# Editing a nanobody against a PrtN family protein

The target is a pyocin activator PrtN family protein from Xanthomonadaceae.

Target sequence: MCVAEPAASPLGPTPEALEDLLTRDLLRTYGPLIGQEELWRALGYSSLDAFRQAQLRGTVPVRVFAVENRRGKFALAQDVANWLAHQYRRSGGDRLFTFSSTQ

Starting nanobody, numbered sequentially along its chain: QVQLVESGGGLVQPGRSLRLSCAASGYGGNFALVAWYRQAPGKQRELVASIFLSGLSGYADSVKGRFTISRDNGKNTVYLQMNSLKPEDTAVYYCNVIVNGYWGQGTQVTVSS

Computed backbone of the complex, before any changes:
Amino acid sequence: MCVAEPAASPLGPTPEALEDLLTRDLLRTYGPLIGQEELWRALGYSSLDAFRQAQLRGTVPVRVFAVENRRGKFALAQDVANWLAHQYRRSGGDRLFTFSSTQ
Amino acid sequence: QVQLVESGGGLVQPGRSLRLSCAASGYGGNFALVAWYRQAPGKQRELVASIFLSGLSGYADSVKGRFTISRDNGKNTVYLQMNSLKPEDTAVYYCNVIVNGYWGQGTQVTVSS
């Protein structure tokens, strides 16, 4: 049974396309888990201390958790990618993407 | 504390080109999403172009086809190549990670005959 497709929004390209592309990017770079040293940078905090303060206040925008036998805190790359896509749209980045082949 | 530092602005005639650079100070890694913004006098800051870690990029309609955003992850630097500049492009240009509320001084681009 087909579930309801995400509606083609009059607001432009479908949101899942951006999330999928960014998820793939982050998975290739970090794997399925983003660790604390990369995590605060990926979320745009100015320092590790700023990130730690946000954790204490409960204002980190993605779920953060411990992993058995690993130091520090982690987040799913998919959750970070979804959150970044949302922030991008809020900042006016809901225009069409042109995929760049240059590195 | 991490700062993104803009450079490469200047005064140029219409139709000419400039290349802006955005380098991270005090940071050894790459941000997943970096953008260029601009603010003309008396106007709100607006998003000009953005680039993801993969190189996937997006542009405001007013600059499509004229501006190209790129990144060199080995140098932790993001660039904005601005071709066919118009007086309407006159503004202070800022780079930022989209989620970071800190803004630097920016780099002035002035396009006039």

All structures and binding changes here are computed predictions, not measurements.

## CDR2 and the neighbouring loops

Binder Tyr27 in CDR1 rests on target Arg41. In CDR2, Ser54 hydrogen-bonds to target Asp25, and Gly58 grazes target Tyr88, Leu96 and Phe97. Would Tyr27Arg, Ser54Asp and Gly58Ala be a gain or a loss for binding?

Prediction: A loss, and the starting design stays. The variant cannot be placed reliably on the target. Charge repulsion is a plausible cause, since the edits bring arginine toward arginine and aspartate toward aspartate.

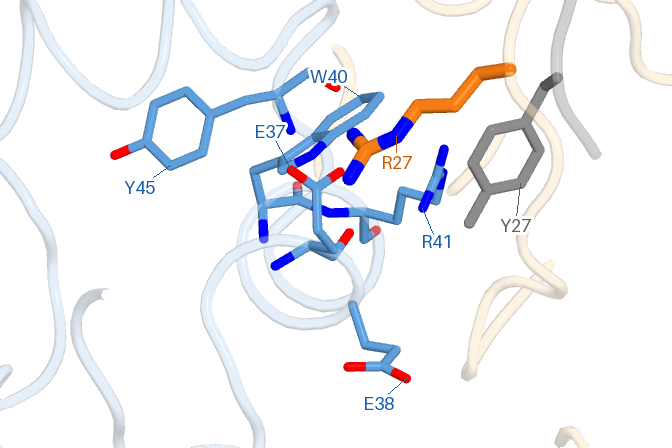
Tyr27Arg overlaid on the earlier pose near target Trp40 and Arg41, with the old side chain gray, the new one orange and target residues blue. In every panel, a dashed line is a polar contact in that particular model; the text goes by what most predictions agree on, which may be fewer bonds.

Binder Leu56 in CDR2 packs against target Leu21, Phe97 and Phe99, while Ile98 in CDR3 meets target Tyr88. What is the call on Leu56Gly with Ile98Gly: keep, cut or indifferent?

Prediction: Cut; modelled binding worsens. No dependable pose emerges. Glycine has no side chain, so both edits probably strip away useful hydrophobic packing.

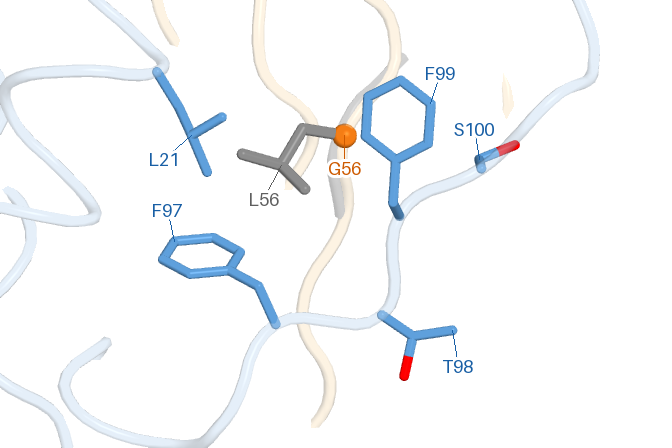
Leu56Gly overlaid on the earlier pose beside target Leu21, Phe97 and Phe99.

Binder Leu33 in CDR1 lies against target Tyr88, and Leu56 against target Leu21, Phe97 and Phe99. Is Leu33Ile with Leu56Ile harmful or helpful?

Prediction: Helpful, apparently, and this becomes the best design so far. Ile33 holds Tyr88 and adds target Leu22, while Ile56 packs only on Leu21. Isoleucine is just as hydrophobic but branches nearer the backbone, which may fit these helices better. Neither edit can be credited alone.

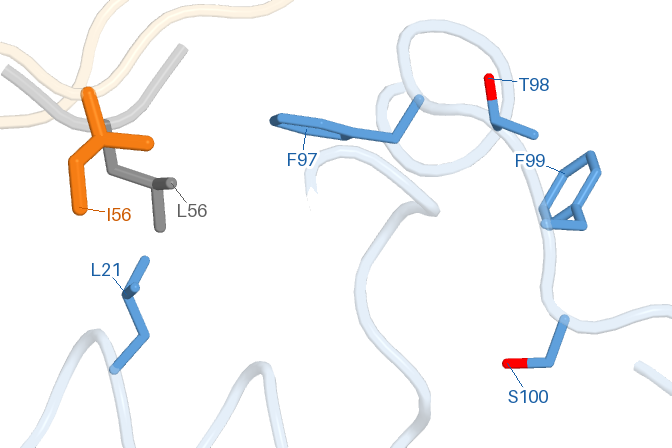
Leu56Ile beside target Leu21, Phe97 and Phe99.

In CDR1, binder Gly29 brushes target Arg41, and Asn30 brushes target Tyr30. What do Gly29Ser and Asn30Gly do to target engagement?

Prediction: Probably no change, so neither is adopted. Ser29 lightly touches target Thr29 and Tyr30, and the backbone of Gly30 hydrogen-bonds to Tyr30. The extra bond brings no evident benefit in this pairing.

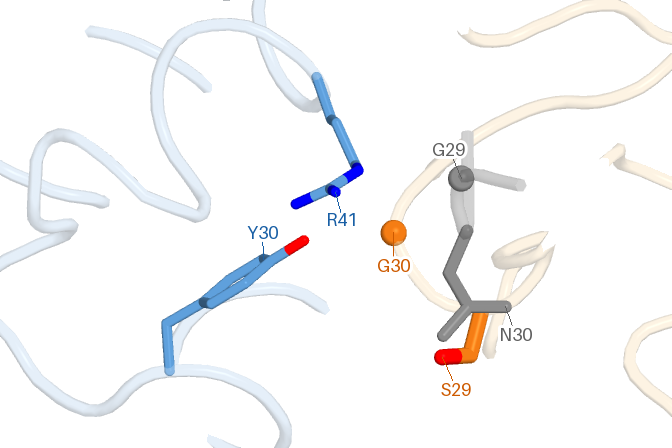
Asn30Gly and Gly29Ser near target Tyr30 and Arg41.

Binder Ser50 in CDR2 touches and hydrogen-bonds to target Tyr88, and Gly58 skims target Leu96 and Phe97. Would Ser50Glu with Gly58Leu be a gain or a loss?

Prediction: A loss, and the edits are dropped. Glu50 keeps the Tyr88 contacts, and both new side chains reach Phe97. However, binder Phe52 leaves Tyr88, binder Tyr59 loses its backbone bond to Leu96, and binder Gln1 leaves target Ser46. The added bulk may push neighbouring residues out of place.

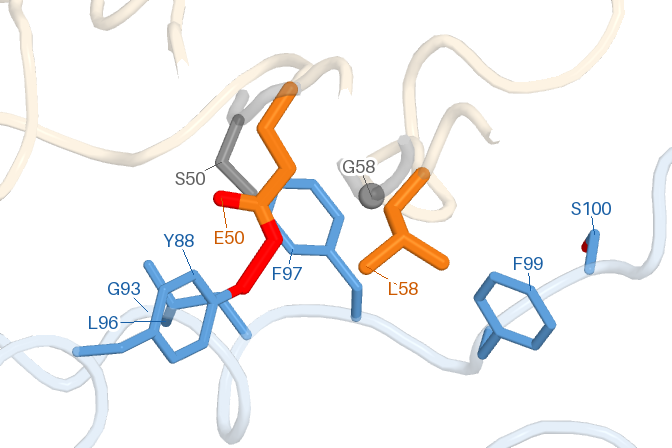
Ser50Glu and Gly58Leu near target Tyr88, Leu96 and Phe97.

In CDR3, binder Val99 sits against target Gly44, Trp83 and Gln87, while Tyr102 only grazes target Ser46. Keep, cut or indifferent on Val99Ser with Tyr102Ser?

Prediction: Indifferent; computed binding is flat, and the best design so far stands. Ser99 packs only on Trp83, and Ser102 makes no lasting contact. Binder Gln1 and Val2 also release target Ser46 and Trp40. These contacts appear dispensable.

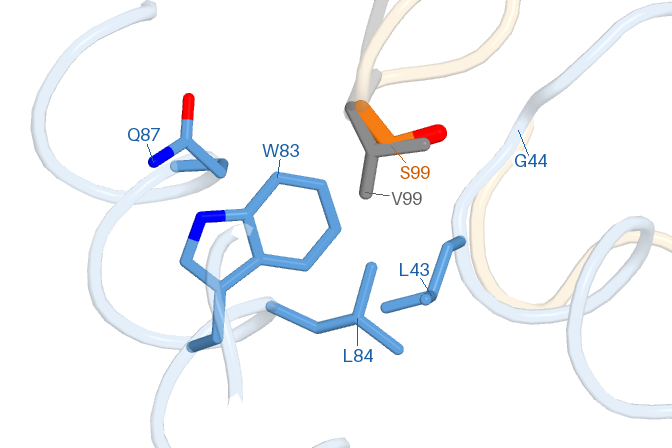
Val99Ser near target Gly44, Trp83 and Gln87.

## The face around target Leu22 and Tyr88

Binder Phe52 in CDR2 nestles among target Leu18, Leu21, Leu22 and Tyr88, and Gly29 brushes target Arg41. Is Gly29Ala with Phe52Asn harmful or helpful?

Prediction: Very harmful, apparently, and both are discarded. The model finds no convincing pose. The likelier culprit is asparagine, which is too short and polar to cover the leucines as a phenyl ring does.

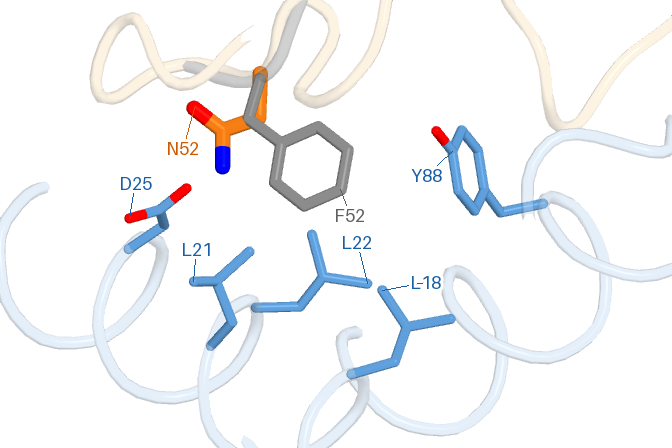
Phe52Asn overlaid on the earlier pose near target Leu18, Leu21, Leu22 and Tyr88.

Binder Phe52 covers that same patch, and Tyr102 lightly touches target Ser46. What do Phe52Arg and Tyr102Phe do to engagement?

Prediction: Probably much weaker engagement, so the variant is set aside. Its placement is uncertain. Tyr102Phe removes only a hydroxyl at the margin, so suspicion falls on the charge that Arg52 would carry into a hydrophobic site.

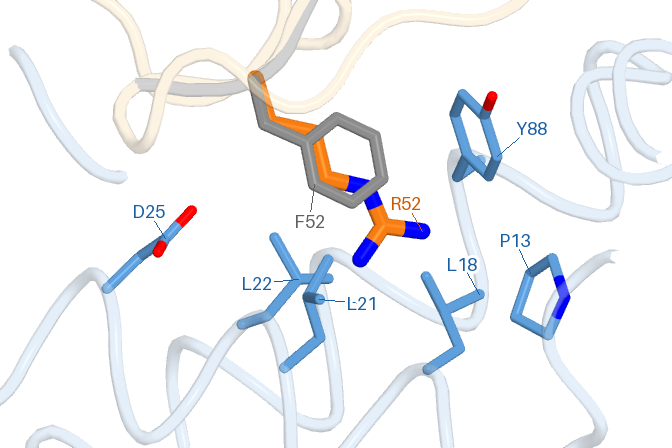
Phe52Arg overlaid on the earlier pose near target Leu18, Leu21, Leu22 and Asp25.

Binder Gly29 grazes target Arg41, Ser50 bonds to target Tyr88, and Phe52 meets Tyr88 and the target leucines. Would Gly29Pro, Ser50Arg and Phe52Tyr be a gain or a loss?

Prediction: A large loss, with no reliable pose and nothing carried forward. Proline restricts the loop, arginine needs far more room than serine, and tyrosine brings a hydroxyl toward nonpolar surface. Any of these could be responsible.

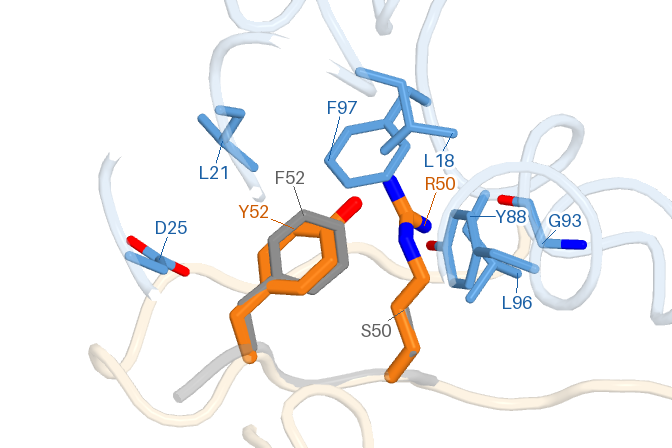
Phe52Tyr and Ser50Arg overlaid on the earlier pose near target Leu21, Tyr88 and Phe97.

Binder Ser57 in CDR2 skims target Phe97. In CDR3, Ile98 packs against target Gln87 and Tyr88, and Asn100 brushes target Gly44. What is the call on Ser57Trp, Ile98Thr and Asn100Leu: keep, cut or indifferent?

Prediction: Cut; modelled binding worsens sharply. The complex cannot be modelled with confidence. Threonine offers Tyr88 less hydrophobic surface, echoing the earlier Ile98Gly, though the bulky tryptophan or the leucine may also interfere.

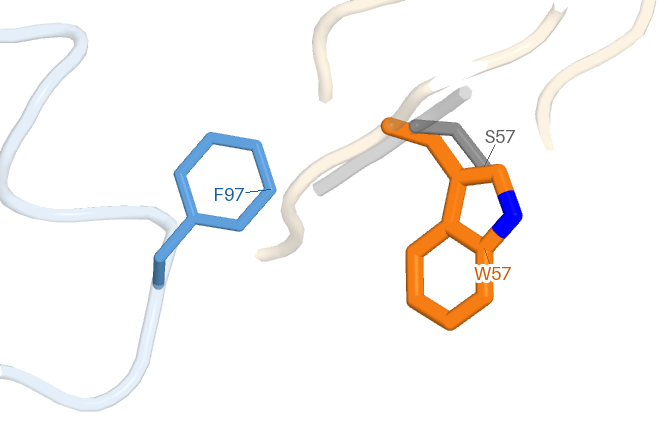
Ser57Trp overlaid on the earlier pose next to target Phe97.

Binder Ile33 contacts target Leu22 and Tyr88, Tyr59 in CDR2 shares a backbone hydrogen bond with target Leu96, and Tyr102 grazes target Ser46. Are Ile33Trp, Tyr59Ile and Tyr102His harmful or helpful?

Prediction: Very harmful, apparently, so none is kept. No trustworthy pose results. Tryptophan may be too big for the space between Leu22 and Tyr88, although the other edits could contribute.

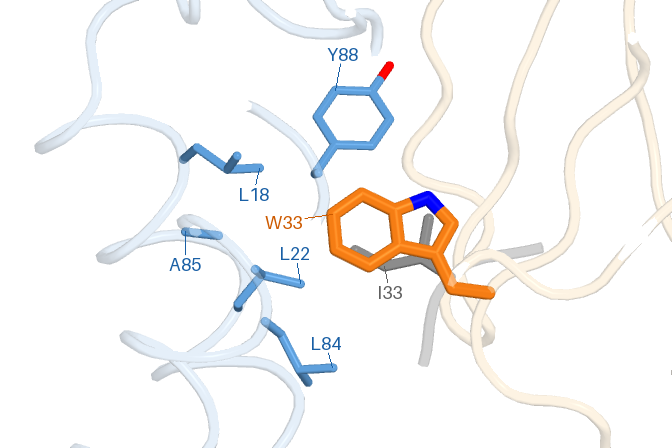
Ile33Trp near target Leu18, Leu22, Leu84 and Tyr88.

Binder Asn30 brushes target Tyr30, while Ser50 and Ser54 hydrogen-bond to target Tyr88 and Asp25 respectively. What do Asn30Ser, Ser50Asn and Ser54Thr do to engagement?

Prediction: Probably no change, and the best design so far remains. The pose shifts, with Ser30 now grazing target Arg41 and Gly44. Asn50 keeps the Tyr88 bond and reaches target Phe97, while Thr54 trades its bond for packing on Asp25 and target Leu26. Binder Tyr27 and Gly28 take over target Ser46 from Gln1 and Val2, so gains and losses may cancel.

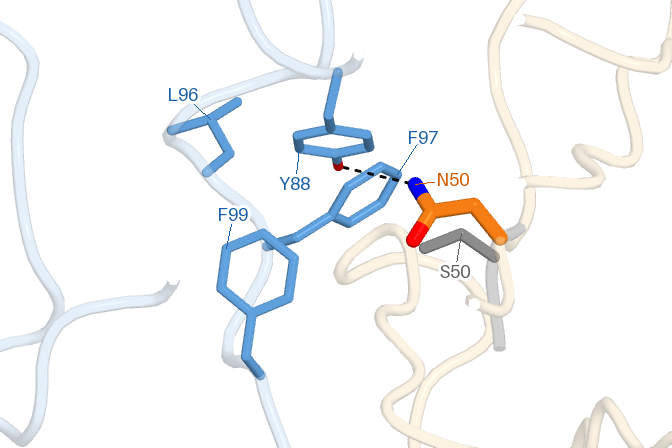
Ser50Asn near target Tyr88, Leu96 and Phe97.

## CDR3 and the surface around target Gly44

Binder Val99 presses on target Gly44, Trp83 and Gln87. Asn30 lightly touches target Tyr30, as Ser57 does target Phe97. Would Asn30Gly, Ser57Thr and Val99Gly be a gain or a loss?

Prediction: A gain, making this the best design so far. The Gly30 backbone bonds to Tyr30, Thr57 still skims Phe97, and Gly99 only brushes its old partners and target Leu43. Binder Gln1 moves from target Ser46 to Ser47. Losing the valine may let CDR3 settle more comfortably, but the edits are not tested separately.

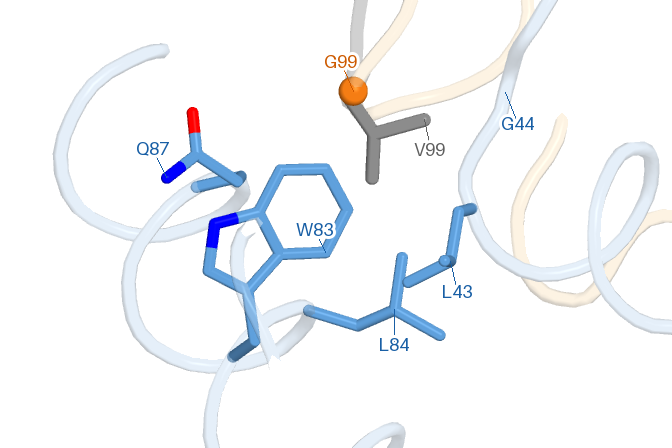
Val99Gly near target Leu43, Gly44, Trp83 and Gln87.

Binder Gly99 makes only glancing contact with target Leu43, Gly44, Trp83 and Gln87. Keep, cut or indifferent on Gly99Phe?

Prediction: Cut; computed binding falls steeply. The ring packs against all those residues and target Leu84. Binder Ile98 exchanges Gln87 for target Ser91, Tyr102 leans on target Ser46, and Gln1 leaves target Ser47. With valine, serine and glycine all accommodated here, phenylalanine probably crowds the site, so more contact need not mean a better fit.

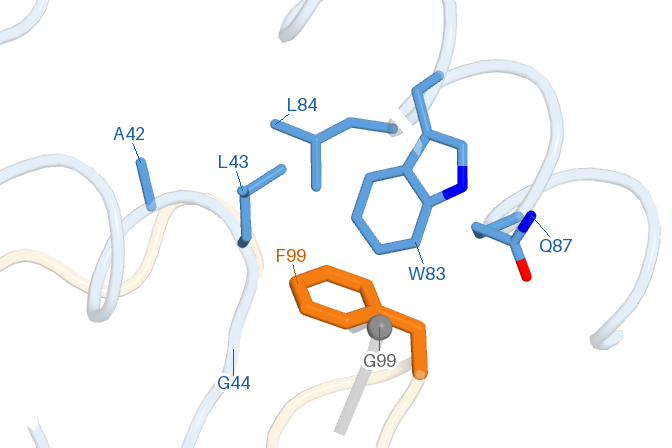
Gly99Phe among target Leu43, Gly44, Trp83, Leu84 and Gln87.

Binder Gly28 in CDR1 has no steady partner, and Asn100 grazes target Gly44. Phe52 now covers target Leu18, Leu21, Leu22, Tyr88 and Phe97. Are Gly28Glu, Phe52Met and Asn100Ser harmful or helpful?

Prediction: Harmful, apparently, and they are left behind. In a shifted pose, Glu28 brushes target Arg41, Ser100 packs on Gly44, and binder Tyr37 and Leu47 reach target Ser91 and Tyr88 respectively. Met52 gains target Asp25 but loses Leu18 and Tyr88. A flexible chain may fill this patch less well than a ring.

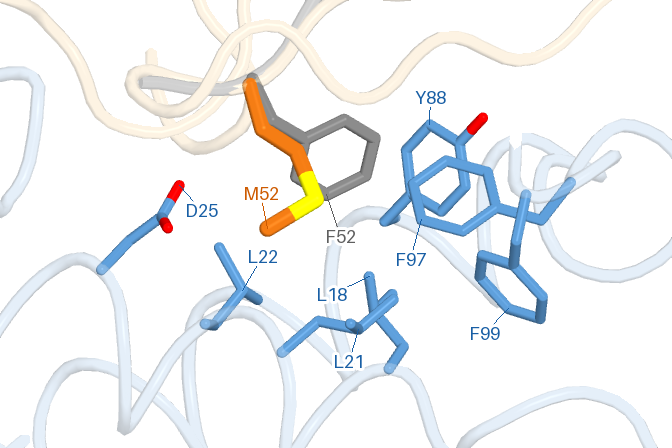
Phe52Met near target Leu18, Leu21, Leu22, Asp25 and Tyr88.

Binder Val97 in CDR3 just reaches target Gly44. What does Val97Gln do to engagement?

Prediction: Probably weaker engagement, so valine stays. Gln97 hydrogen-bonds to the backbone of target Arg41, but binder Phe31 loses its packing on Arg41 and binder Leu53 comes off target Asp25. The longer polar side chain seems to disturb more than its bond repays.

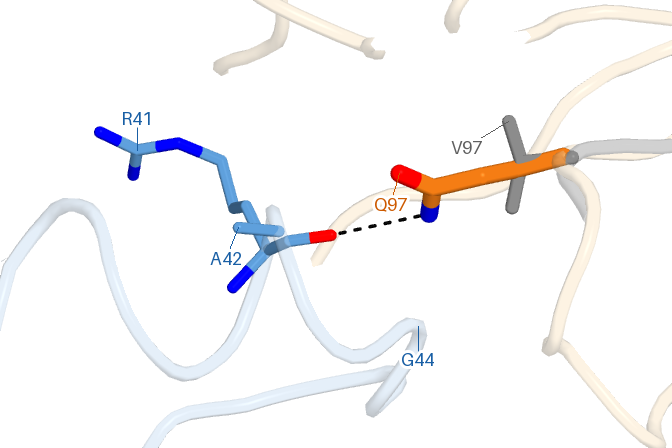
Val97Gln near target Arg41, Ala42 and Gly44.

## The CDR1 rim and the CDR2 strand

Binder Gly28 lacks a regular contact, Gly29 skims target Tyr30 and Arg41, and Phe52 spans the target leucines, Tyr88 and Phe97. Would Gly28Ile, Gly29Ala and Phe52Leu be a gain or a loss?

Prediction: A loss, and the variant is dropped. Neither Ile28 nor Ala29 holds a contact. Leu52 keeps target Leu18 and Leu21 and adds target Phe99, but gives up Leu22, Tyr88 and Phe97. The pose shifts, drawing binder Ile56 and Thr57 toward the target's tail and loosening Gln1 and Val2. Leucine may be too small to replace the ring.

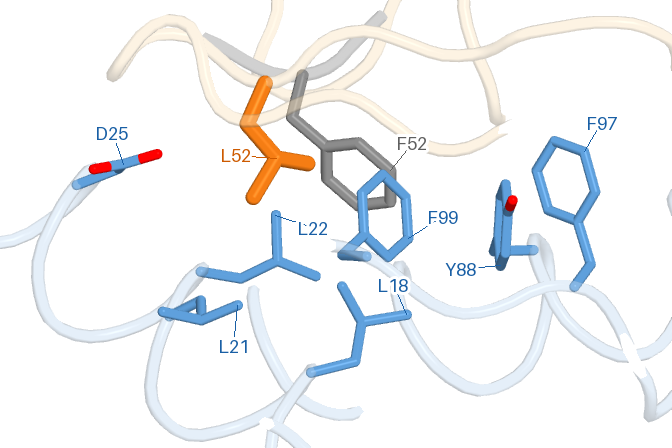
Phe52Leu near target Leu18, Leu21, Leu22 and Phe99.

Binder Gly28 has no consistent contact with the target. What is the call on Gly28Ile alone: keep, cut or indifferent?

Prediction: Keep; modelled binding improves, giving a new best design so far. Ile28 has no steady contact either, though binder Leu47 now packs on target Tyr88 and binder Val97 on target Gly44. Its own contacts do not explain the gain, which might come from a stiffer CDR1. The preceding loss therefore points toward Gly29Ala or Phe52Leu.

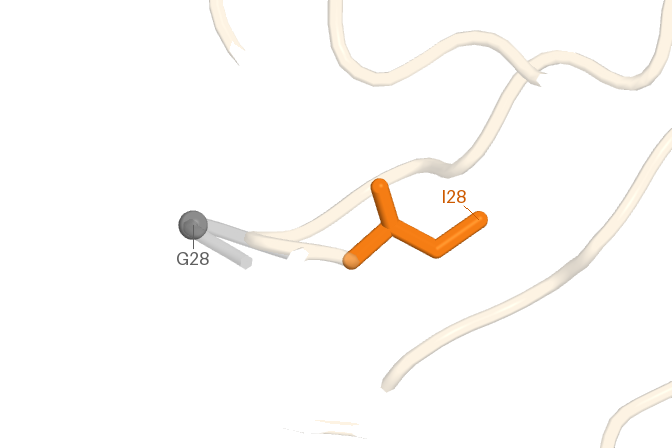
Gly28Ile with the old binder overlaid on the new pose, and no target residue near enough to draw.

Binder Ser50 rests against target Tyr88 and hydrogen-bonds to it. Is Ser50Asn alone harmful or helpful?

Prediction: Neither, apparently, so serine stays. Asn50 preserves both interactions, and binder Tyr59 and Ala60 pick up contacts with target Leu96 to no clear advantage. Either small, neutral, polar side chain seems adequate here.

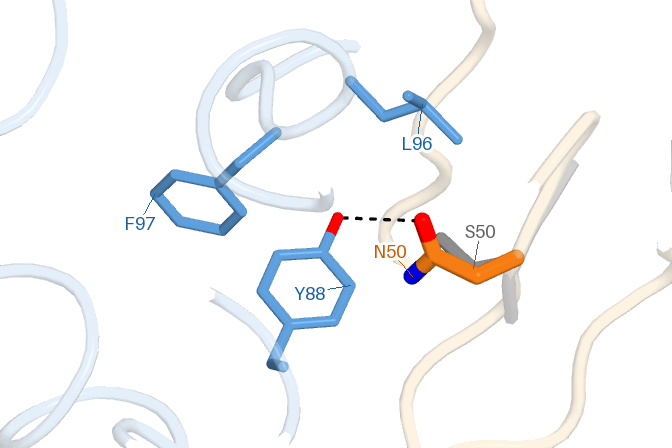
Ser50Asn beside target Tyr88, Leu96 and Phe97.

## What the target wants from a binder

The best design overall carries Gly28Ile, Asn30Gly, Leu33Ile, Leu56Ile, Ser57Thr and Val99Gly. It is predicted to bind far better than the starting nanobody, and its modelled interface is confident.

Final sequence: QVQLVESGGGLVQPGRSLRLSCAASGYIGGFAIVAWYRQAPGKQRELVASIFLSGITGYADSVKGRFTISRDNGKNTVYLQMNSLKPEDTAVYYCNVIGNGYWGQGTQVTVSS

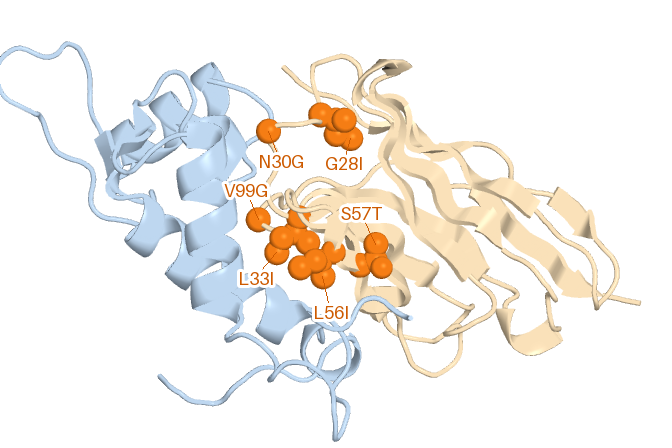
The final complex, with the target pale blue, the binder pale orange and side chains that differ from the start as orange spheres.

The predictions favor hydrophobic cover for target Leu18, Leu21, Leu22 and Tyr88. Binder Phe52 lies at the centre, supported by Ile33, Ile56, Ile98 and framework Leu47. Every variant replacing Phe52 fares worse, though each also carries other edits.

Nearby, they favor small, neutral hydrogen-bonding residues: serine or asparagine at binder position 50 for target Tyr88, and serine at 54 for target Asp25. Around target Gly44, they favor a compact CDR3, with valine at binder position 97 and a small residue such as glycine at 99. In CDR1, binder Tyr27 and Phe31 meet target Arg41 and Gly30 bonds to target Tyr30, while Ile28 appears to help indirectly.

The clearest things to avoid are a bulky ring at binder position 99 and glutamine at 97, both of which add contacts yet weaken predicted binding. Evidence from combined edits also argues against like charges facing target Arg41 or Asp25, long charged side chains at binder position 50, tryptophan at 33, and loss of hydrophobic bulk at 56 or 98.